Changing a minibinder against the endonuclease YncB

The starting design is a 64-residue helical minibinder that lays its first two helices against YncB, a thermonuclease-family endonuclease from Pseudomonadota. Every structure and effect described here comes from computer prediction, and no binding was measured.

Target sequence, possibly one domain of the protein: MSLWRVILISAISTTALAEEPPVSCRVVGVHDGDTLTCLTADQRQIKVRLGEIDAPEIKQPWGDRSKQGLSNLCFGRQATLNVQDTDRYGRTVARVICDGRDANVEQLHAGLAWLYRQYLRDTALIAIEQESIKAKRGLWGDAQPIPPWEWRRGIRENGQPAQPPSPAAPITKPDAPLSTFTCSGKTRCGQMTSCAEARFYLEQCGVIRLDGDHDGTPCESICR

Starting binder: QDFDEDSPLVKRYIRVWFELAKEQAGDNLEEGLKVVIKYAKEKNIFSPEEVRRLARRVIERMQQ

Here is the predicted structure of the unmutated complex.
């Protein structure tokens, strides 16, 4: 008989959605303009989605600039996560405060994200987006900006579907050897048989002494 | 091309990657490189070539 009361108390446990204490962490990765990775003091990584906004996709116009904007705000900084939800991918959906700046607000204000009205909770964000639109900030300088939710559906300029990618891009790798090199402990340019081997040891084996002038080109005498 | 290795953001990436390498690998250079590659491969605003250049600068700093 009391089981129904427990169920009702669990249903009232909407407090679990609204009353979680803020999470403190350091931003150690920015994936795009609304997604970052935050590292807690106990070394737990939290994948975070900035709530109530939607940033351009990486391959969408303004995607790289939106990512750079969030990186400027948050990367390497202490963040406070005001948690709103956990999505189906296990990401923490949150308002994100980086060194006292609300990253959700700043992305909207800079014209680096859209308000995501379907998930809107803070109606004060509406005025921030409208000001950004009026001032033609960021993506609002474009004549016909496409929202990310339309871009994800394949919609492009003038409401037309994306043109399929050219079928001419062959999947075959030109000249690529399938794995002719292994990390066998070679450490010096004189041990290399080719520039490709020197690059493999620099890039895949981590033998950084091969790049003596630190310009990204190993063993310049054989990689010129 | 606006990649500026001296920009405040780029310097911050280098500093944070160095700090993570020291925290997780101490003075072990090989393990430190693995840490830098882990974070640089997953979450960056840089091309693969830019990541290599920045990772090299982190490793140089660890050698000091």
């Amino acid at each position: 008989m009391s089981l129904w009361r427990v169920i009702l108390i669990s249903a009232i446990s909407t407090t679990a959605l609204a009353e979680e204490p803020p999470v403190s962490c350091r931003v150690v990765g920015v994936h795009d303009g609304d997604t970052l990775t935050c590292l807690t003091a106990d070394q737990r990584q939290i994948k975070v989605r900035l709530g109530e906004i939607d940033a351009p996709e990486i391959k969408q116009p303004w995607g790289d600039r939106s990512k750079q904007g969030l990186s400027n705000l948050c990367f390497g900084r202490q963040a406070t996560l005001n948690v709103q939800d956990t999505d189906r991918y296990g990401r923490t959906v949150a308002r994100v405060i980086c060194d006292g700046r609300d990253a959700n607000v700043e992305q909207l204000h800079a014209g680096l994200a859209w308000l995501y009205r379907q998930y809107l909770r803070d109606t004060a964000l509406i005025a921030i987006e409208q000001e950004s639109i009026k001032a033609k900030r960021g993506l609002w300088g474009d004549a016909q900006p496409i929202p990310p939710w339309e871009w994800r559906r394949g919609i492009r300029e003038n409401g037309q579907p994306a043109q399929p990618p050219s079928p001419a891009a062959p999947i075959t790798k030109p000249d690529a050897p399938l794995s002719t090199f292994t990390c066998s402990g070679k450490t010096r340019c004189g041990q290399m048989t080719s520039c490709a081997e020197a690059r493999f040891y620099l890039e895949q084996c981590g033998v950084i002494r091969l790049d003596g002038d630190h310009d990204g080109t190993p063993c310049e005498s054989i990689c010129r | 091309q606006d990649f500026d290795e001296d920009s405040p953001l780029v310097k911050r990436y280098i500093r944070v990657w160095f700090e993570l390498a020291k925290e997780q690998a101490g003075d072990n250079l090989e393990e430190g490189l693995k840490v830098v590659i882990k974070y640089a491969k997953e979450k960056n605003i840089f091309s693969p070539e830019e990541v290599r250049r920045l990772a090299r600068r982190v490793i140089e700093r660890m050698q000091q």

The binder's first helix runs from a target helix bearing Ser71 and Asn72, past Phe75 in a loop, to Arg26 and Val28 on a strand. Its second helix and the following loop reach the target's Gln45, His31 and Lys67. This design is the current lead until a variant improves on it.

What happens when the binder's Arg12, in the first helix, changes to Phe?

Result: Predicted binding is about the same, and the change is not kept. Arg12 hydrogen bonds to the target's backbone at Ser71, Asn72 and Phe75, despite the like charge of Arg77 nearby. Phe cannot make those side-chain bonds. The binder adopts a different pose, with Phe12 against the target's Ile146, Pro147, Glu150 and Ile155, so a similar outcome conceals a different interface.

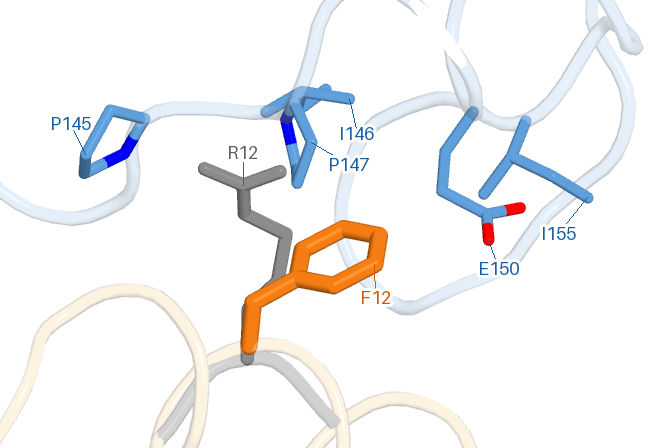
Arg12 to Phe near target Ile146, Pro147, Glu150 and Ile155, with the old side chain gray, the new one orange and target residues blue. Each close-up shows one of several predicted models, with close polar atoms joined by dashes; the text counts only contacts that most of the models share.

How does the binder respond to Arg52 to Pro with Arg56 to Leu, both in its third helix?

Result: The pair brings a large predicted loss. Neither arginine has a steady target contact, yet the variant has no reliable placement. Proline interrupts a helix's backbone hydrogen bonding, so damage to the fold is plausible, though the two changes cannot be separated.

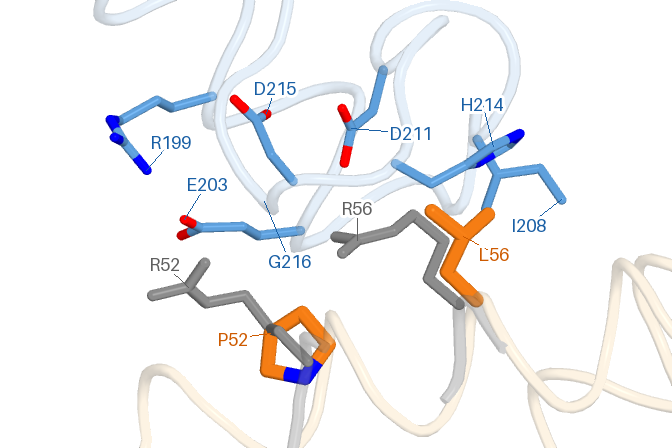
Arg52 to Pro and Arg56 to Leu, laid onto the earlier pose, with target Arg199, Glu203 and Asp211.

What about Tyr13 to Gly with Gln24 to His, both in the first helix?

Result: This is predicted to diminish binding sharply. The binder's Tyr13 hydrogen bonds to the target's Ser71 and rests on Phe75, while Gln24 only grazes target Gln43. No dependable pose emerges. Glycine removes the ring and tends to loosen a helix, making it the likelier, but unproven, cause.

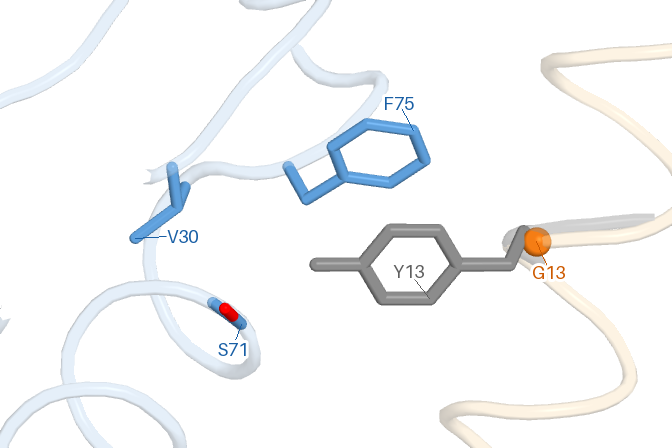
Tyr13 to Gly, with target Val30, Ser71 and Phe75.

What does Arg12 to Ala do?

Result: A large loss is predicted, and the binder's position becomes uncertain. Alanine suits a helix but cannot reach the target backbone as arginine does. Unlike Phe, it probably also offers too little surface to support another pose.

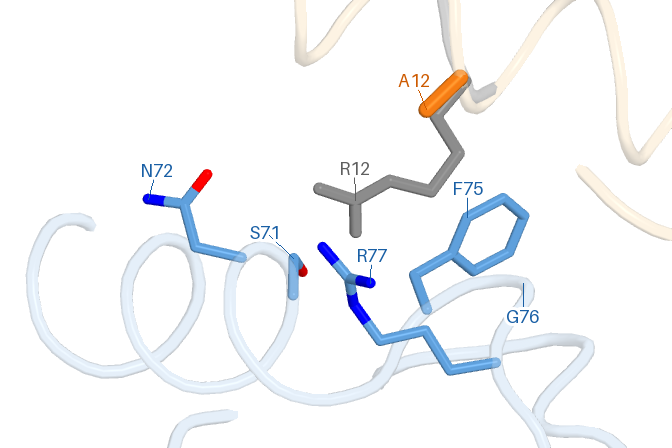
Arg12 to Ala, with target Ser71, Asn72, Phe75 and Arg77.

How does Trp17 to Phe, in the first helix, fare?

Result: Predicted binding falls steeply. The binder's Trp17 merely brushes the target's Phe75, yet with the smaller ring there is no trustworthy pose. So light a contact does not explain the loss.

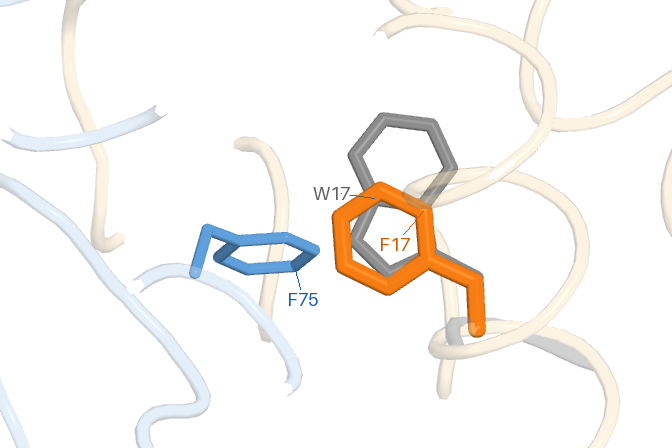
Trp17 to Phe, with target Phe75.

What follows from Leu20 to Phe in the first helix with Tyr39 to Phe in the second?

Result: The variant shows a large predicted loss. Both original residues lie against the target's Val28, and Tyr39 also hydrogen bonds to Gln45. One change adds bulk and the other removes the bonding hydroxyl, so either could account for the lack of a settled pose.

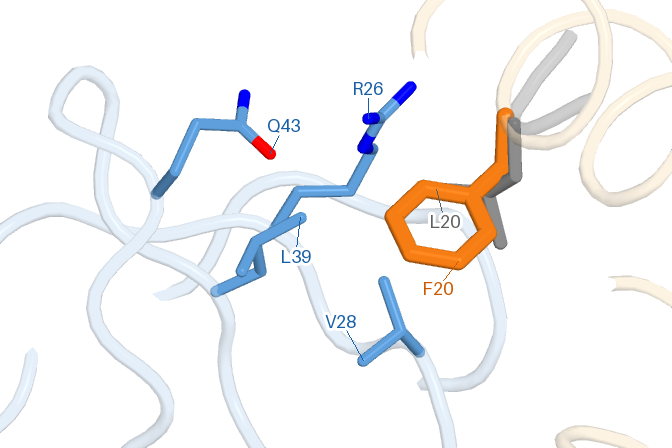
Leu20 to Phe, with target Arg26, Val28, Leu39 and Gln43.

What is the effect of Val16 to Ile, in the first helix?

Result: It is predicted to diminish binding greatly. The binder's Val16 sits against the target's Phe75 and Gly76. Isoleucine is just one carbon larger, but leaves the placement unresolved, suggesting that this spot has little spare room.

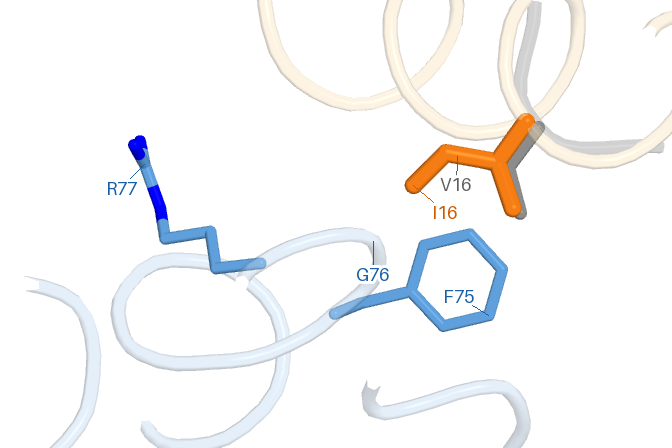
Val16 to Ile, with target Phe75, Gly76 and Arg77.

And Leu9 to Tyr in the first helix, together with Tyr39 to Asp?

Result: The prediction is a large loss, with no clear pose. The binder's Leu9 lies on the target's Ser71 and Asn72, where a rigid ring may fit poorly. Asp39 is short and charged, an unlikely substitute for a tyrosine that covers target Val28 and reaches Gln45. Either change could be responsible.

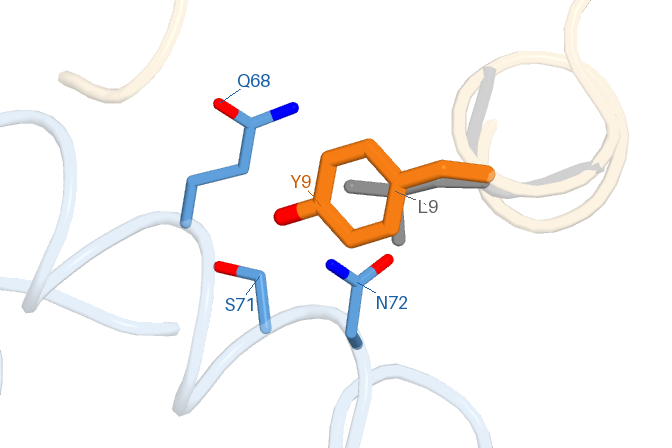
Leu9 to Tyr, with target Gln68, Ser71 and Asn72.

What comes of Lys38 to Ala in the second helix with Gln63 to Leu in the third?

Result: Binding is predicted to be much weaker, and no reliable pose is found. The binder's Lys38 hardly meets the target's Gln45, and Gln63 has no lasting target contact, so the interface offers no clear explanation.

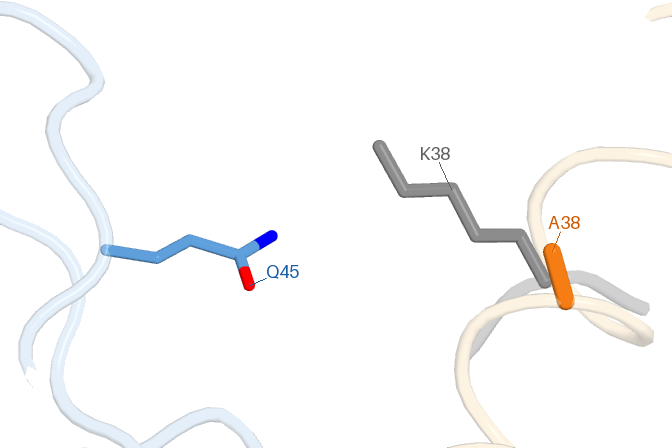
Lys38 to Ala, with target Gln45.

How does Arg12 to Tyr fare alongside Glu42 to His, in the second helix?

Result: This is a predicted loss, and the pose is uncertain. Tyrosine cannot reproduce arginine's spread of hydrogen bonds to the target backbone, while the binder's Glu42 only skims target His31. Since Phe12 alone made little difference to predicted binding, the ring cannot simply be assumed to be the cause.

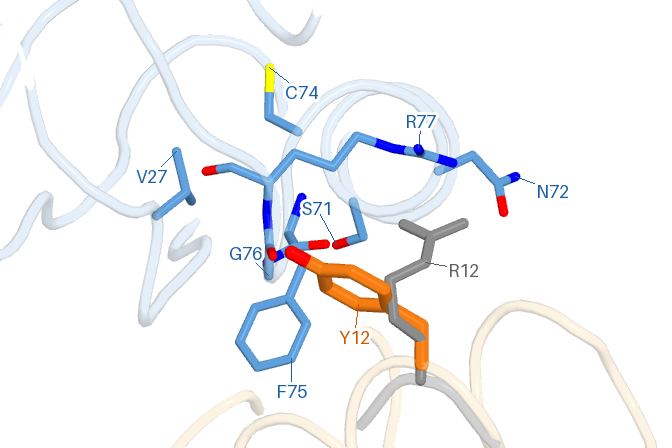
Arg12 to Tyr, with target Ser71, Asn72, Phe75 and Arg77.

What about Glu23 to Tyr in the first helix with Arg56 to Phe in the third?

Result: Together they are predicted to diminish binding severely, leaving no credible pose. The binder's Glu23 forms a salt bridge with the target's Arg26, which neutral tyrosine cannot replace. That is a plausible cause, although Arg56, with no steady target contact, could matter to the binder's own structure.

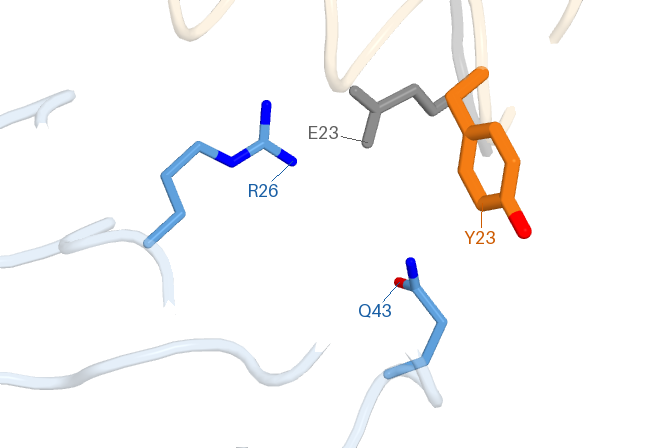
Glu23 to Tyr, with target Arg26 and Gln43.

What happens with Ile45 to Glu, in the loop after the second helix?

Result: Predicted binding is essentially unchanged, so the current lead stays. The binder's Ile45 rests on the target's Lys67 and Gln68, while Glu45 keeps only Lys67, without forming a salt bridge. The pose shifts, and binder Lys43 gains a hydrogen bond to the target's Val30 backbone, as does Asn44 to Lys67. These may offset the lost packing.

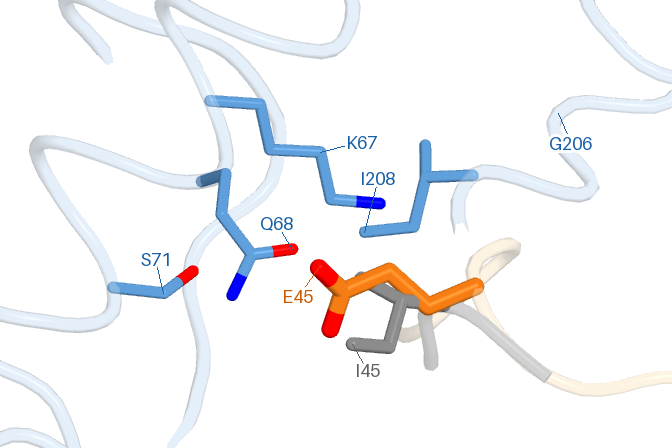
Ile45 to Glu, with target Lys67, Gln68 and Ser71.

And if Ile45 changes to Gly?

Result: This is a large predicted gain, and the variant becomes the current lead. Gly45 scarcely touches the target's Lys67, but other binder residues engage more. Lys43 makes a backbone-to-backbone hydrogen bond with target Val30 and also bonds to Gln45, while Arg12 now lies against Phe75. Glycine's small size and flexibility probably let the neighbouring backbone settle against the target's strand.

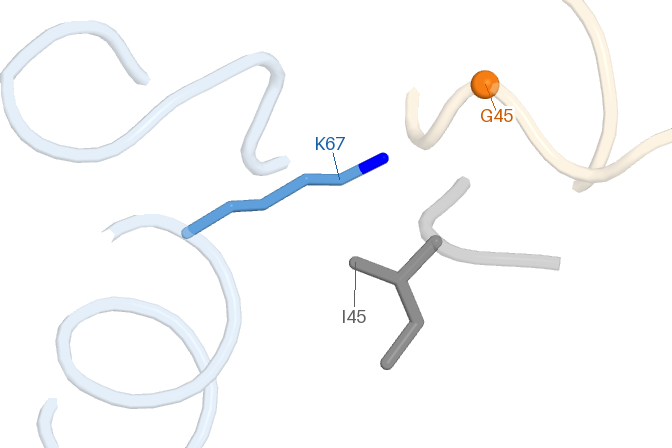
Ile45 to Gly, with target Lys67.

With Gly45 in place, what do Leu9 to Met and Lys43 to Glu, in the second helix, do?

Result: They are predicted to boost binding, and both pass into the current lead. Flexible Met9 keeps leucine's contacts with the target's Ser71 and Asn72. Glu43 retains the backbone bond to Val30 and trades the bond to Gln45 for hydrogen bonds to His31 and Thr37, packing on Thr37 and a salt bridge with Lys47. Binder Tyr13 loses its bond to Ser71. An acid should suit target Lys47 better than another lysine, though neither change is tested alone.

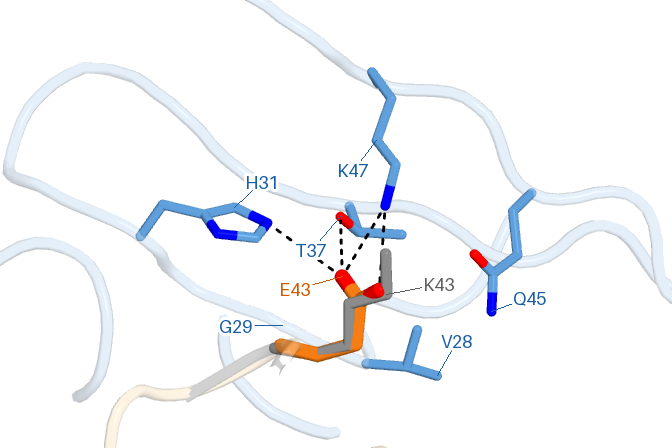
Lys43 to Glu, with target His31, Thr37, Gln45 and Lys47.

On that background, how does Trp17 to Phe fare with Lys38 to Tyr?

Result: The pair gives a predicted gain, and both are kept. Phe17 packs against the target's Phe75, which tryptophan only brushed, and Tyr38 hydrogen bonds to Gln45, which lysine hardly reached. The pose shifts, and binder Arg12 loses its bond to the Ser71 backbone. Phe17 alone was a large predicted loss in the starting design, so it may depend on the other changes, or the gain may come from Tyr38.

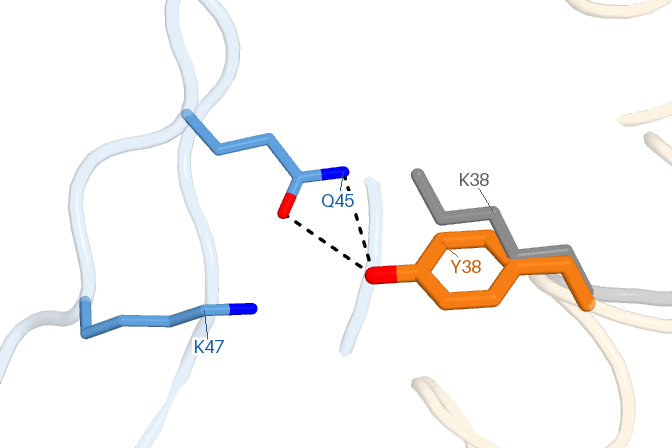
Lys38 to Tyr, with target Gln45 and Lys47.

This variant is the best overall, carrying Met9, Phe17, Tyr38, Glu43 and Gly45. It has a confidently modelled interface and a large predicted gain over the start.

Final binder: QDFDEDSPMVKRYIRVFFELAKEQAGDNLEEGLKVVIYYAKEENGFSPEEVRRLARRVIERMQQ

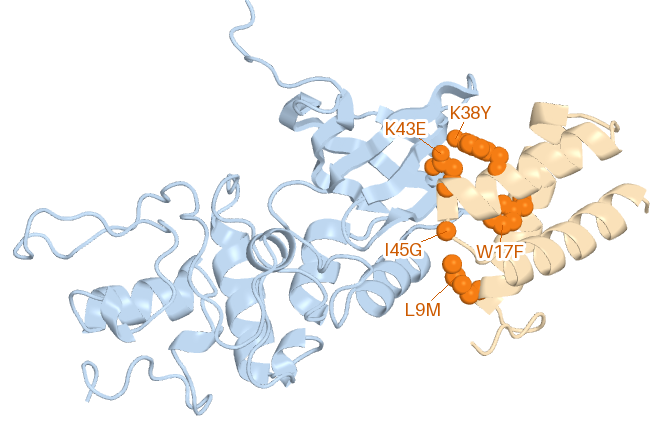
The final complex, with the target pale blue, the binder pale orange and the changed side chains as orange spheres.

Against this target, the predictions favor surrounding its Phe75 with the binder's Met9, Tyr13, a compact Val16 and, in this setting, Phe17, while Arg12 bonds to the nearby backbone. Leu20 and Tyr39 supply nonpolar cover for target Val28. Acids at binder positions 19 and 23 pair with target Arg26, and another at 43 with Lys47. Tyrosines at 38 and 39 bond to target Gln45, while Glu43 and Asn44 engage the strand backbone around Val30, apparently helped by glycine at 45.

The predictions argue against trimming binder position 12 to alanine or enlarging position 16. Less certainly, since they come from paired changes, they discourage glycine or proline within the helices, extra bulk at 20, and losing Glu23 or Tyr39.